Substitutions in a nanobody against a bdelloid Fe2OG dioxygenase domain protein

The target was an Fe2OG dioxygenase domain-containing protein from Bdelloidea.

Target sequence: MEELNFEHTAITMYGKPVSLPRLQSWFAEEGLVVKELFQKQKQHVWTAPMLKLKAQLENQLDVKFDYCLVNLYRDGNDHINFHADNEAKDIIASMTLGATRRFVIRHLSCFGKVLTRKRKPLTTPDKKEYEFSLTNGSLIVMLGDMQQYWKHSVPKEKMVKDPRINLTFRTMQDK

Starting nanobody, numbered sequentially rather than by an antibody scheme: DVQLQASGGGSVQAGGSLRLSCVASQNIEDLIAIGWYRQVPGSQRERVALINEISTNLAGSVEGRFTISRDNAKNSIYLQMNNLKPEDSAVYYCRALDFKIYWGQGTQVTVSS

Predicted structure:
Amino acid sequence: MEELNFEHTAITMYGKPVSLPRLQSWFAEEGLVVKELFQKQKQHVWTAPMLKLKAQLENQLDVKFDYCLVNLYRDGNDHINFHADNEAKDIIASMTLGATRRFVIRHLSCFGKVLTRKRKPLTTPDKKEYEFSLTNGSLIVMLGDMQQYWKHSVPKEKMVKDPRINLTFRTMQDK
Amino acid sequence: DVQLQASGGGSVQAGGSLRLSCVASQNIEDLIAIGWYRQVPGSQRERVALINEISTNLAGSVEGRFTISRDNAKNSIYLQMNNLKPEDSAVYYCRALDFKIYWGQGTQVTVSS
């Protein structure tokens, strides 16, 4: 990726700004408003390589992606804690470039939850955790109901010295 | 190449149920996704359901009525179709995604009013 224009995103915790432990950029059609993204970040227009990848994924998954959120993990100290992409309703395609990083998926019951995000009774599966080693060029697809039952994370990995870029293609829920 | 064998289509009155099955020639946990598409003559095919190891996707028009499931030991997926409506009448195709798209032969579902 030649030019991704990463920015350091900050949030507020207990009245103090806290920088997120990764860098972000996002790409979309000019003029698209995406309410679930950070409103203060500059939107970037699709690059030619991104459009080619986007089109290939759309054909393979029979979906129309609206934007791509790009995360740069500069080394193994950059990470993302367990979360769900609550803004996503349809298929998410996530491609990894660069260093291999662990990707951990845990069922909501691992966090003491007894209801789904839609407040329905939570059924606990036999297997409550999955872990993947996401290597360069790997693709993982998160289908829409994953965010309802599971959280995912990219943990810290002190021994990883090289950067990883994650390209996450998403659809807007309410266009 | 992935070979897909679909079965379970048929005719049913509105409100009825059918269960579609698809058997894959390789381990389904190795696929990026596998699922069901349907096509009414003269229309584009549409996604009905997808499944992988940790997640599912259902089209909004079938949510609450259809359930997709998998059996890794049998390399099979299933589409349980309940409360069928005439607009569900279509040819249903099993589809797998690895590095390429693979299609099974269609199975006809016909729902009479």
């Amino acid at each position: 990726m030649e030019e991704l224009n990463f920015e350091h995103t900050a949030i507020t915790m207990y009245g103090k700004p806290v920088s997120l432990p990764r860098l972000q950029s996002w790409f979309a059609e000019e003029g698209l408003v995406v309410k679930e993204l950070f409103q203060k970040q500059k939107q970037h227009v699709w690059t030619a390589p991104m459009l080619k990848l986007k089109a290939q994924l759309e054909n393979q998954l029979d979906v129309k992606f609206d934007y791509c959120l790009v995360n740069l993990y500069r080394d193994g100290n950059d990470h993302i804690n367990f979360h769900a992409d609550n803004e996503a309703k349809d298929i998410i395609a996530s491609m990894t470039l660069g260093a291999t990083r662990r990707f951990v998926i845990r069922h909501l019951s691992c966090f003491g939850k007894v209801l789904t995000r839609k407040r329905k009774p939570l059924t606990t599966p036999d297997k409550k955790e999955y872990e993947f080693s996401l290597t360069n060029g790997s693709l993982i697809v998160m289908l829409g109901d994953m965010q309802q039952y599971w959280k995912h994370s990219v943990p810290k990995e002190k021994m990883v010295k090289d950067p990883r870029i994650n390209l996450t293609f998403r659809t807007m829920q309410d266009k | 190449d992935v070979q897909l064998q679909a079965s379970g289509g048929g005719s049913v009155q509105a409100g009825g149920s059918l269960r579609l099955s698809c058997v894959a020639s390789q381990n389904i946990e190795d696929l990026i996704a596998i699922g069901w598409y349907r096509q009414v003559p003269g229309s584009q095919r549409e996604r009905v359901a997808l499944i992988n190891e940790i997640s599912t996707n259902l089209a909004g028009s079938v949510e609450g009525r259809f359930t997709i499931s998998r059996d890794n030991a049998k390399n099979s997926i299933y589409l349980q179709m309940n409360n069928l409506k005439p607009e569900d009448s279509a040819v249903y195709y099993c589809r797998a995604l690895d590095f390429k798209i693979y299609w099974g032969q269609g199975t006809q579902v016909t729902v009479s009013s």

Every structure and binding outcome described here was predicted computationally, not measured.

The first design, I101T in the binder's CDR3, was predicted to bind about as well as the starting nanobody. Ile101 had rested against the target's Gln60, whereas the smaller, more polar threonine made no lasting contact, and binder Leu97 also lost touch with target Leu61. These contacts apparently contributed little. The starting sequence remained the working design.

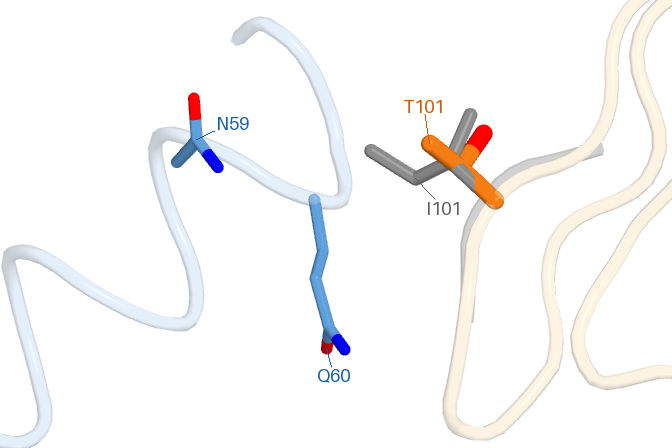
I101T near target Asn59 and Gln60, with the old side chain in gray, the new one in orange and target residues in blue. Dashes in these pictures mark polar contacts in a single prediction; some don't hold up in repeat predictions, and the text doesn't count them.

What S55F in CDR2 did, basically, was sharply reduce predicted binding. Binder Ser55 had hydrogen-bonded to the backbone of target Leu143 while fitting against that residue and Met146. With phenylalanine, the nanobody could not be placed reliably on the target. A large ring with no hydroxyl probably could neither fit the space nor replace the bond, and serine stayed.

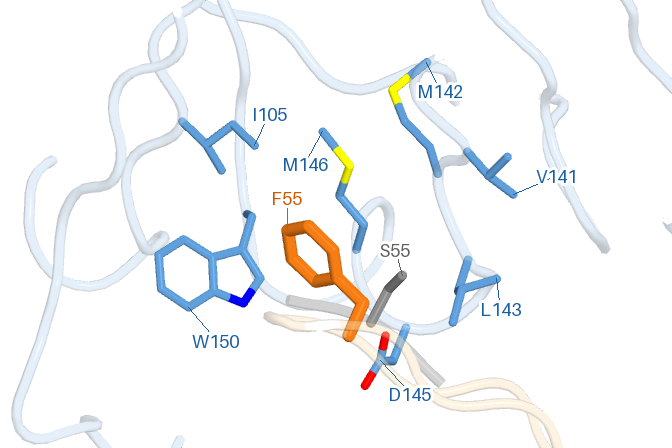
S55F among target residues including Leu143, Met146 and Trp150.

With R95K in CDR3, modelled affinity held. The binder's arginine had hydrogen-bonded to the backbones of target Asn59 and Gln60. Lysine kept the Gln60 bond and formed a salt bridge with target Asp62. Binder Tyr37 also gained a hydrogen bond to Asp62, and binder Ile32 reached target Leu139. The new contacts brought no net advantage, so the working design kept Arg95.

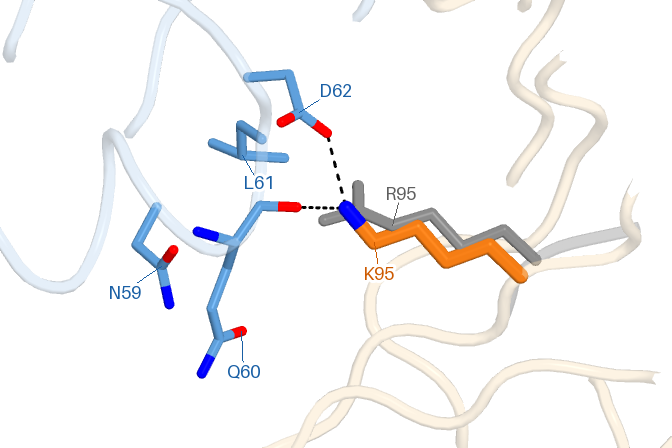
R95K beside target Asn59, Gln60, Leu61 and Asp62.

N57T in CDR2 was computed against the working design, and the outcome was positive for binding. Binder Asn57 had hydrogen-bonded to target Asp90 and leaned on target Leu143. Threonine preserved the Asp90 bond and traded the Leu143 contact for a hydrogen bond to the backbone of target Gly144. Its shorter, branched side chain may have held a polar group in place with less freedom to move. N57T was carried forward.

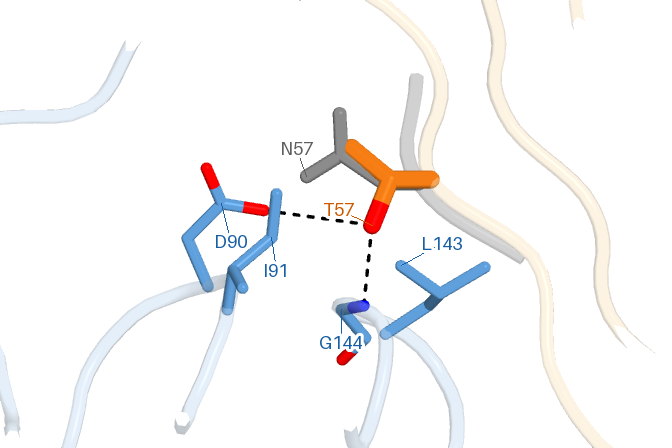
N57T with target Asp90, Ile91, Leu143 and Gly144.

For S55K, binding was expected to fall steeply. No dependable bound arrangement emerged once the binder's serine, with its bond to the target's Leu143 backbone, was replaced. Lysine can donate hydrogen bonds, but it was probably too long for this spot, and its charge would be costly to bury beside target Leu143 and Met146. The substitution was dropped.

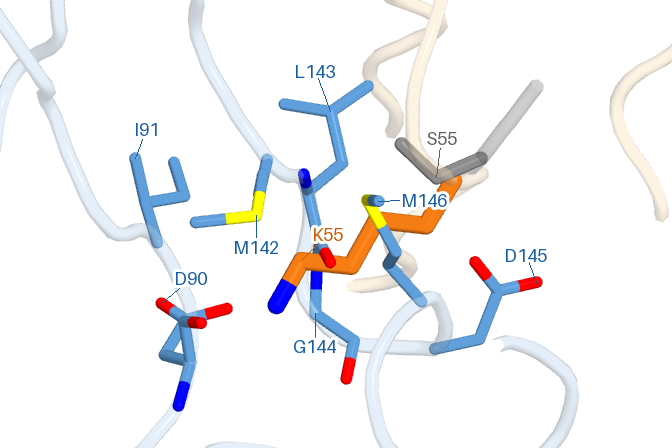
S55K laid onto the earlier design's pose, near target Asp90, Leu143, Asp145 and Met146.

L97K, applied to CDR3, yielded a looser predicted binder than the working design. Binder Leu97 had lain against target Gln60 and Leu61, and lysine retained only the Gln60 contact. Meanwhile, binder Thr57 gave up its bond to target Gly144 and settled against Leu143. Replacing a hydrophobic leucine-to-leucine contact with a charged group plausibly explained the loss, and Leu97 was retained.

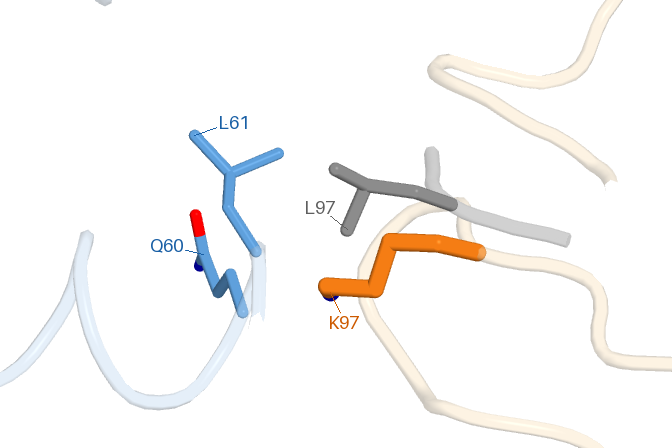
L97K next to target Gln60 and Leu61.

The I51L variant, set against the working design, was an equivalent binder in the prediction. Isoleucine and leucine at this CDR2 position each only grazed target Leu143, so moving the branch point changed little at the interface. Binder Thr57 again swapped its bond to target Gly144 for contact with Leu143, which suggested that this swap was not costly in itself. Ile51 stayed.

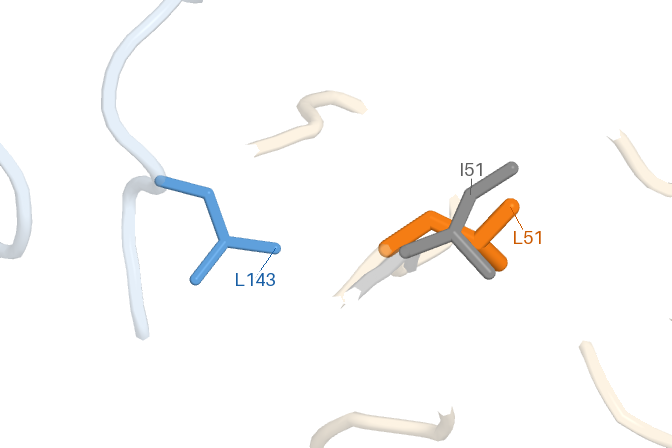
I51L beside target Leu143.

The effect of I54E in CDR2 was a large drop in predicted binding. Binder Ile54 had nestled among the target's Ile105, Tyr130, Phe132 and Trp150, and the glutamate variant gave no trustworthy complex. That largely aromatic, hydrophobic patch likely offered a carboxylate nothing to make up for the water it would have to shed. The working design kept isoleucine.

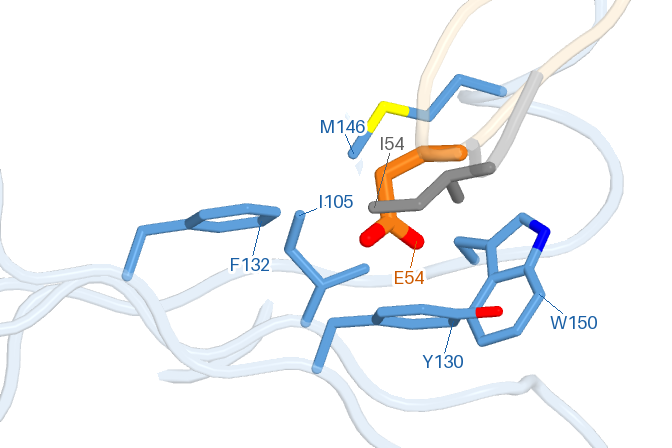
I54E laid onto the earlier design's pose, among target Ile105, Tyr130, Phe132, Met146 and Trp150.

After I51M, computed affinity stayed about level. The binder's methionine, though longer and more flexible than isoleucine, likewise only brushed target Leu143. Position 51 seemed to accept hydrophobic side chains of similar size without contributing much directly, and the substitution was not adopted.

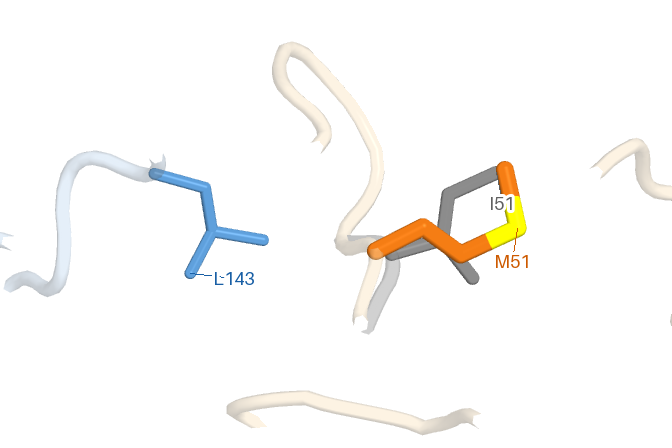
I51M beside target Leu143.

When S55V was compared with the working design, the computed outcome was strongly negative for binding. Binder Ser55 had tucked against target Leu143 and Met146, but valine left the binding mode unresolved. Valine is only modestly larger than serine, so even a small branched group may have been too much, or the hydroxyl's bond to the target backbone may have been essential. The design could not separate those explanations, and serine stayed.

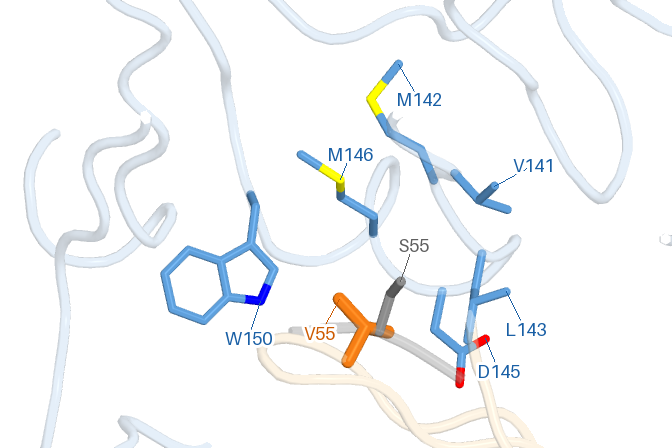
S55V surrounded by target residues including Val141, Leu143 and Met146.

For R95N, the model expected binding to hold. Asparagine lost the bonds that binder Arg95 had made to the target's Asn59 and Gln60 backbones and found no stable replacement. Elsewhere, binder Arg47 gained contact with target Ile91, and binder Thr57 shifted from target Gly144 to Leu143. Together with R95K, this suggested that the bonds from position 95 were dispensable. The working design was unchanged.

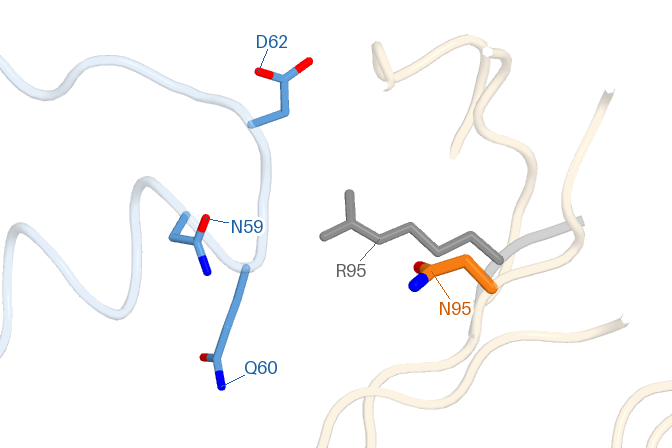
R95N near target Asn59, Gln60 and Asp62.

L50F, T56F and F99Y, applied together, yielded a much tighter predicted binder. In CDR2, Leu50 had contacted target Leu143, while Phe50 reached target Leu61. Binder Thr56 had hydrogen-bonded to target Gly144 and Asp145, largely through its backbone, whereas Phe56 only skimmed that loop. In CDR3, Phe99 had hardly met target Gln60, but Tyr99 bonded to it through its own backbone, lay against target Ser138 and Leu139, and used its new hydroxyl to bond to the Leu139 backbone.

Binder Arg47 also lost its salt bridge with target Asp90, and binder Thr57 exchanged its bond to target Gly144 for contact with Leu143. The tyrosine's added contacts offered a tempting explanation, but no single substitution could be credited from this design. All three entered the working design.

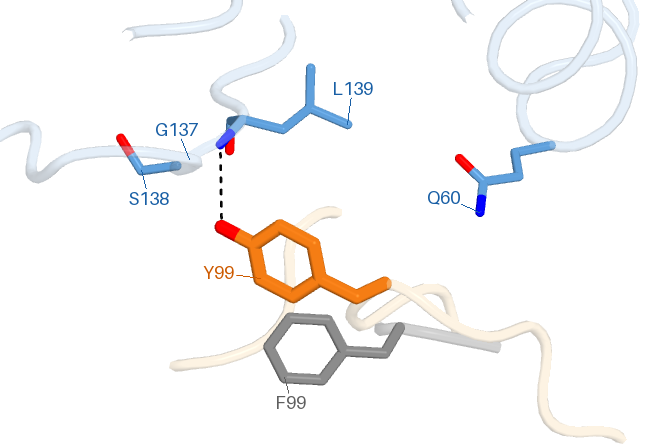
F99Y with target Gln60, Gly137, Ser138 and Leu139.

The variant combining I32Y, S55Y and Y99E was predicted to be a far weaker binder than the working design. It had no convincing placement on the target. Before the change, binder Ile32 in CDR1 had touched target Leu139 and Val141, binder Ser55 had bonded to the target's Leu143 backbone, and binder Tyr99 had engaged target Gln60, Ser138 and Leu139. Given the earlier results at position 55, S55Y alone might have accounted for the loss, so the other two could not be judged. None was kept.

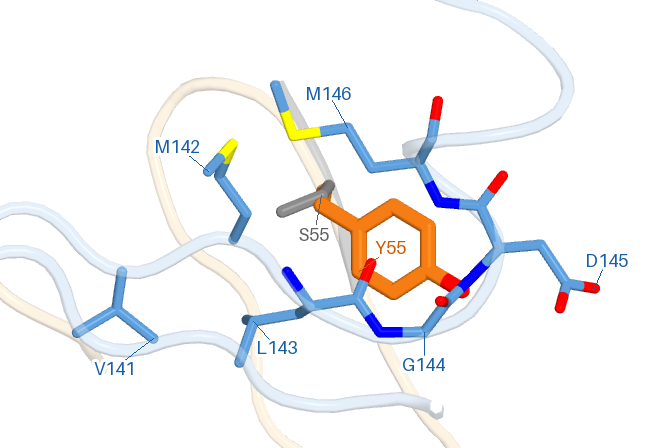
S55Y laid onto the earlier design's pose, alongside the target stretch from Val141 to Met146.

What F56I did was cut predicted binding severely. This happened even though binder Ile56 made backbone hydrogen bonds with target Asp145, where phenylalanine had made only glancing contact, and binder Phe50 gained contact with target Leu143. Binder Ile54 did lose touch with target Trp150, so the CDR2 loop may have sat less well in the hydrophobic patch. The contacts did not really explain a loss this large. Phe56 stayed.

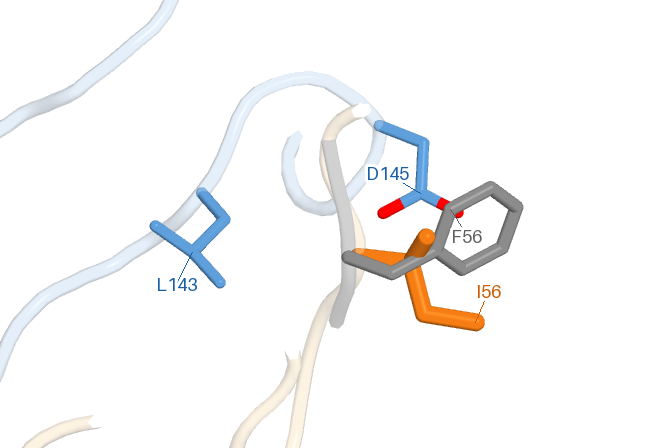
F56I near target Leu143 and Asp145.

As a result of A33L in CDR1, predicted affinity increased. Binder Ala33 had made no consistent contact, while leucine reached just far enough to brush target Leu61, Val141 and Leu143. Binder Phe50 added contacts with target Ile91 and Leu143, and binder Thr57 also met Ile91. In exchange, binder Arg47 lost its bonds to the target's Leu61 and Asp62 backbones, and binder Arg95 lost a salt bridge to Asp62. A better hydrophobic fit apparently outweighed those polar losses, and A33L was carried forward.

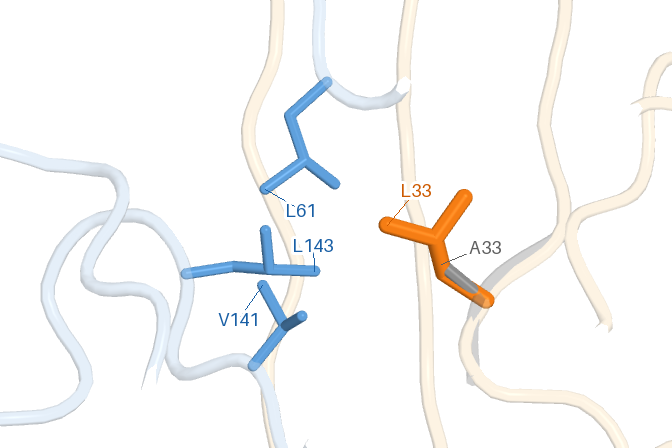
A33L facing target Leu61, Val141 and Leu143.

Computed against that working design, F50D came out negative for binding. The binder's phenylalanine had spanned target Leu61, Ile91 and Leu143, whereas aspartate scarcely reached Leu143. Binder Thr57 lost its contact with target Ile91, and the return of binder Arg47's bonds to the target's Leu61 and Asp62 backbones did not compensate. A short, charged side chain was probably a poor cover for this nonpolar surface, so Phe50 remained.

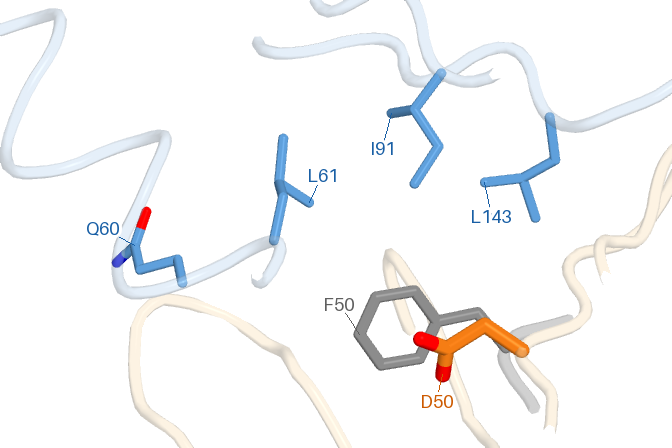
F50D with target Gln60, Leu61, Ile91 and Leu143.

For N52G in CDR2, the model expected binding to fall a long way. Binder Asn52 had hydrogen-bonded to the backbone of target Val141, in a strand, and with glycine no reliable complex was found. Removing the side chain ruled out that bond and may also have loosened the loop carrying binder Ile54 and Ser55. Asparagine was retained.

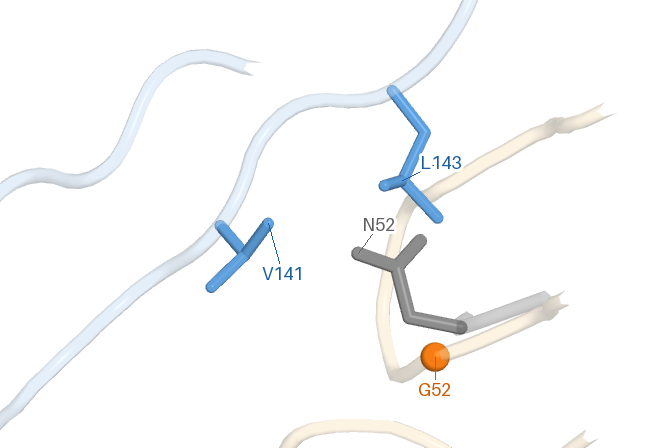
N52G laid onto the earlier design's pose, beside target Val141 and Leu143.

The best design overall carried A33L, L50F, T56F, N57T and F99Y. It was predicted to bind far better than the starting nanobody, and its interface was modelled with confidence.

Final sequence: DVQLQASGGGSVQAGGSLRLSCVASQNIEDLILIGWYRQVPGSQRERVAFINEISFTLAGSVEGRFTISRDNAKNSIYLQMNNLKPEDSAVYYCRALDYKIYWGQGTQVTVSS

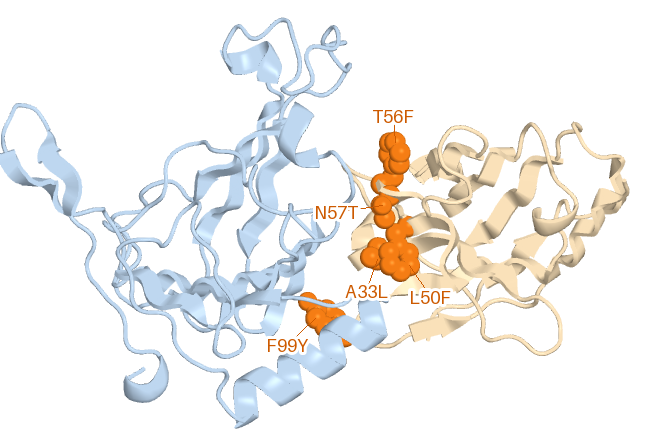
The whole final complex, with the target in pale blue, the binder in pale orange and the side chains that differ from the start as orange spheres.

Taken together, the predictions favored a binder that gripped this target mainly through CDR2, combining hydrophobic contact with well-placed hydrogen bonds to the target backbone. They favored asparagine at binder position 52 for the bond to target Val141, a hydrophobic isoleucine at 54 against target Ile105, Tyr130, Phe132 and Trp150, and a small serine at 55 for the bond to target Leu143. Around that core they preferred phenylalanine at 50 over target Leu61, Ile91 and Leu143, threonine at 57 beside target Asp90, and leucine rather than alanine at 33. Phenylalanine at 56 was strongly preferred to isoleucine despite its light contact.

In CDR3, which lay along target Gln60, the predictions favored leucine over lysine at 97. Binder Tyr99 belonged to a strongly favored combination but was never tested alone. Binder positions 51, 95 and 101 tolerated the substitutions tried without benefiting from them. The changes to avoid, by these predictions, were enlarging Ser55, stripping the side chain from Asn52, and putting charge at the hydrophobic positions 50, 54 and 97. Extra hydrogen bonds or salt bridges did not reliably improve predicted binding, particularly when hydrophobic contact was lost at the same time.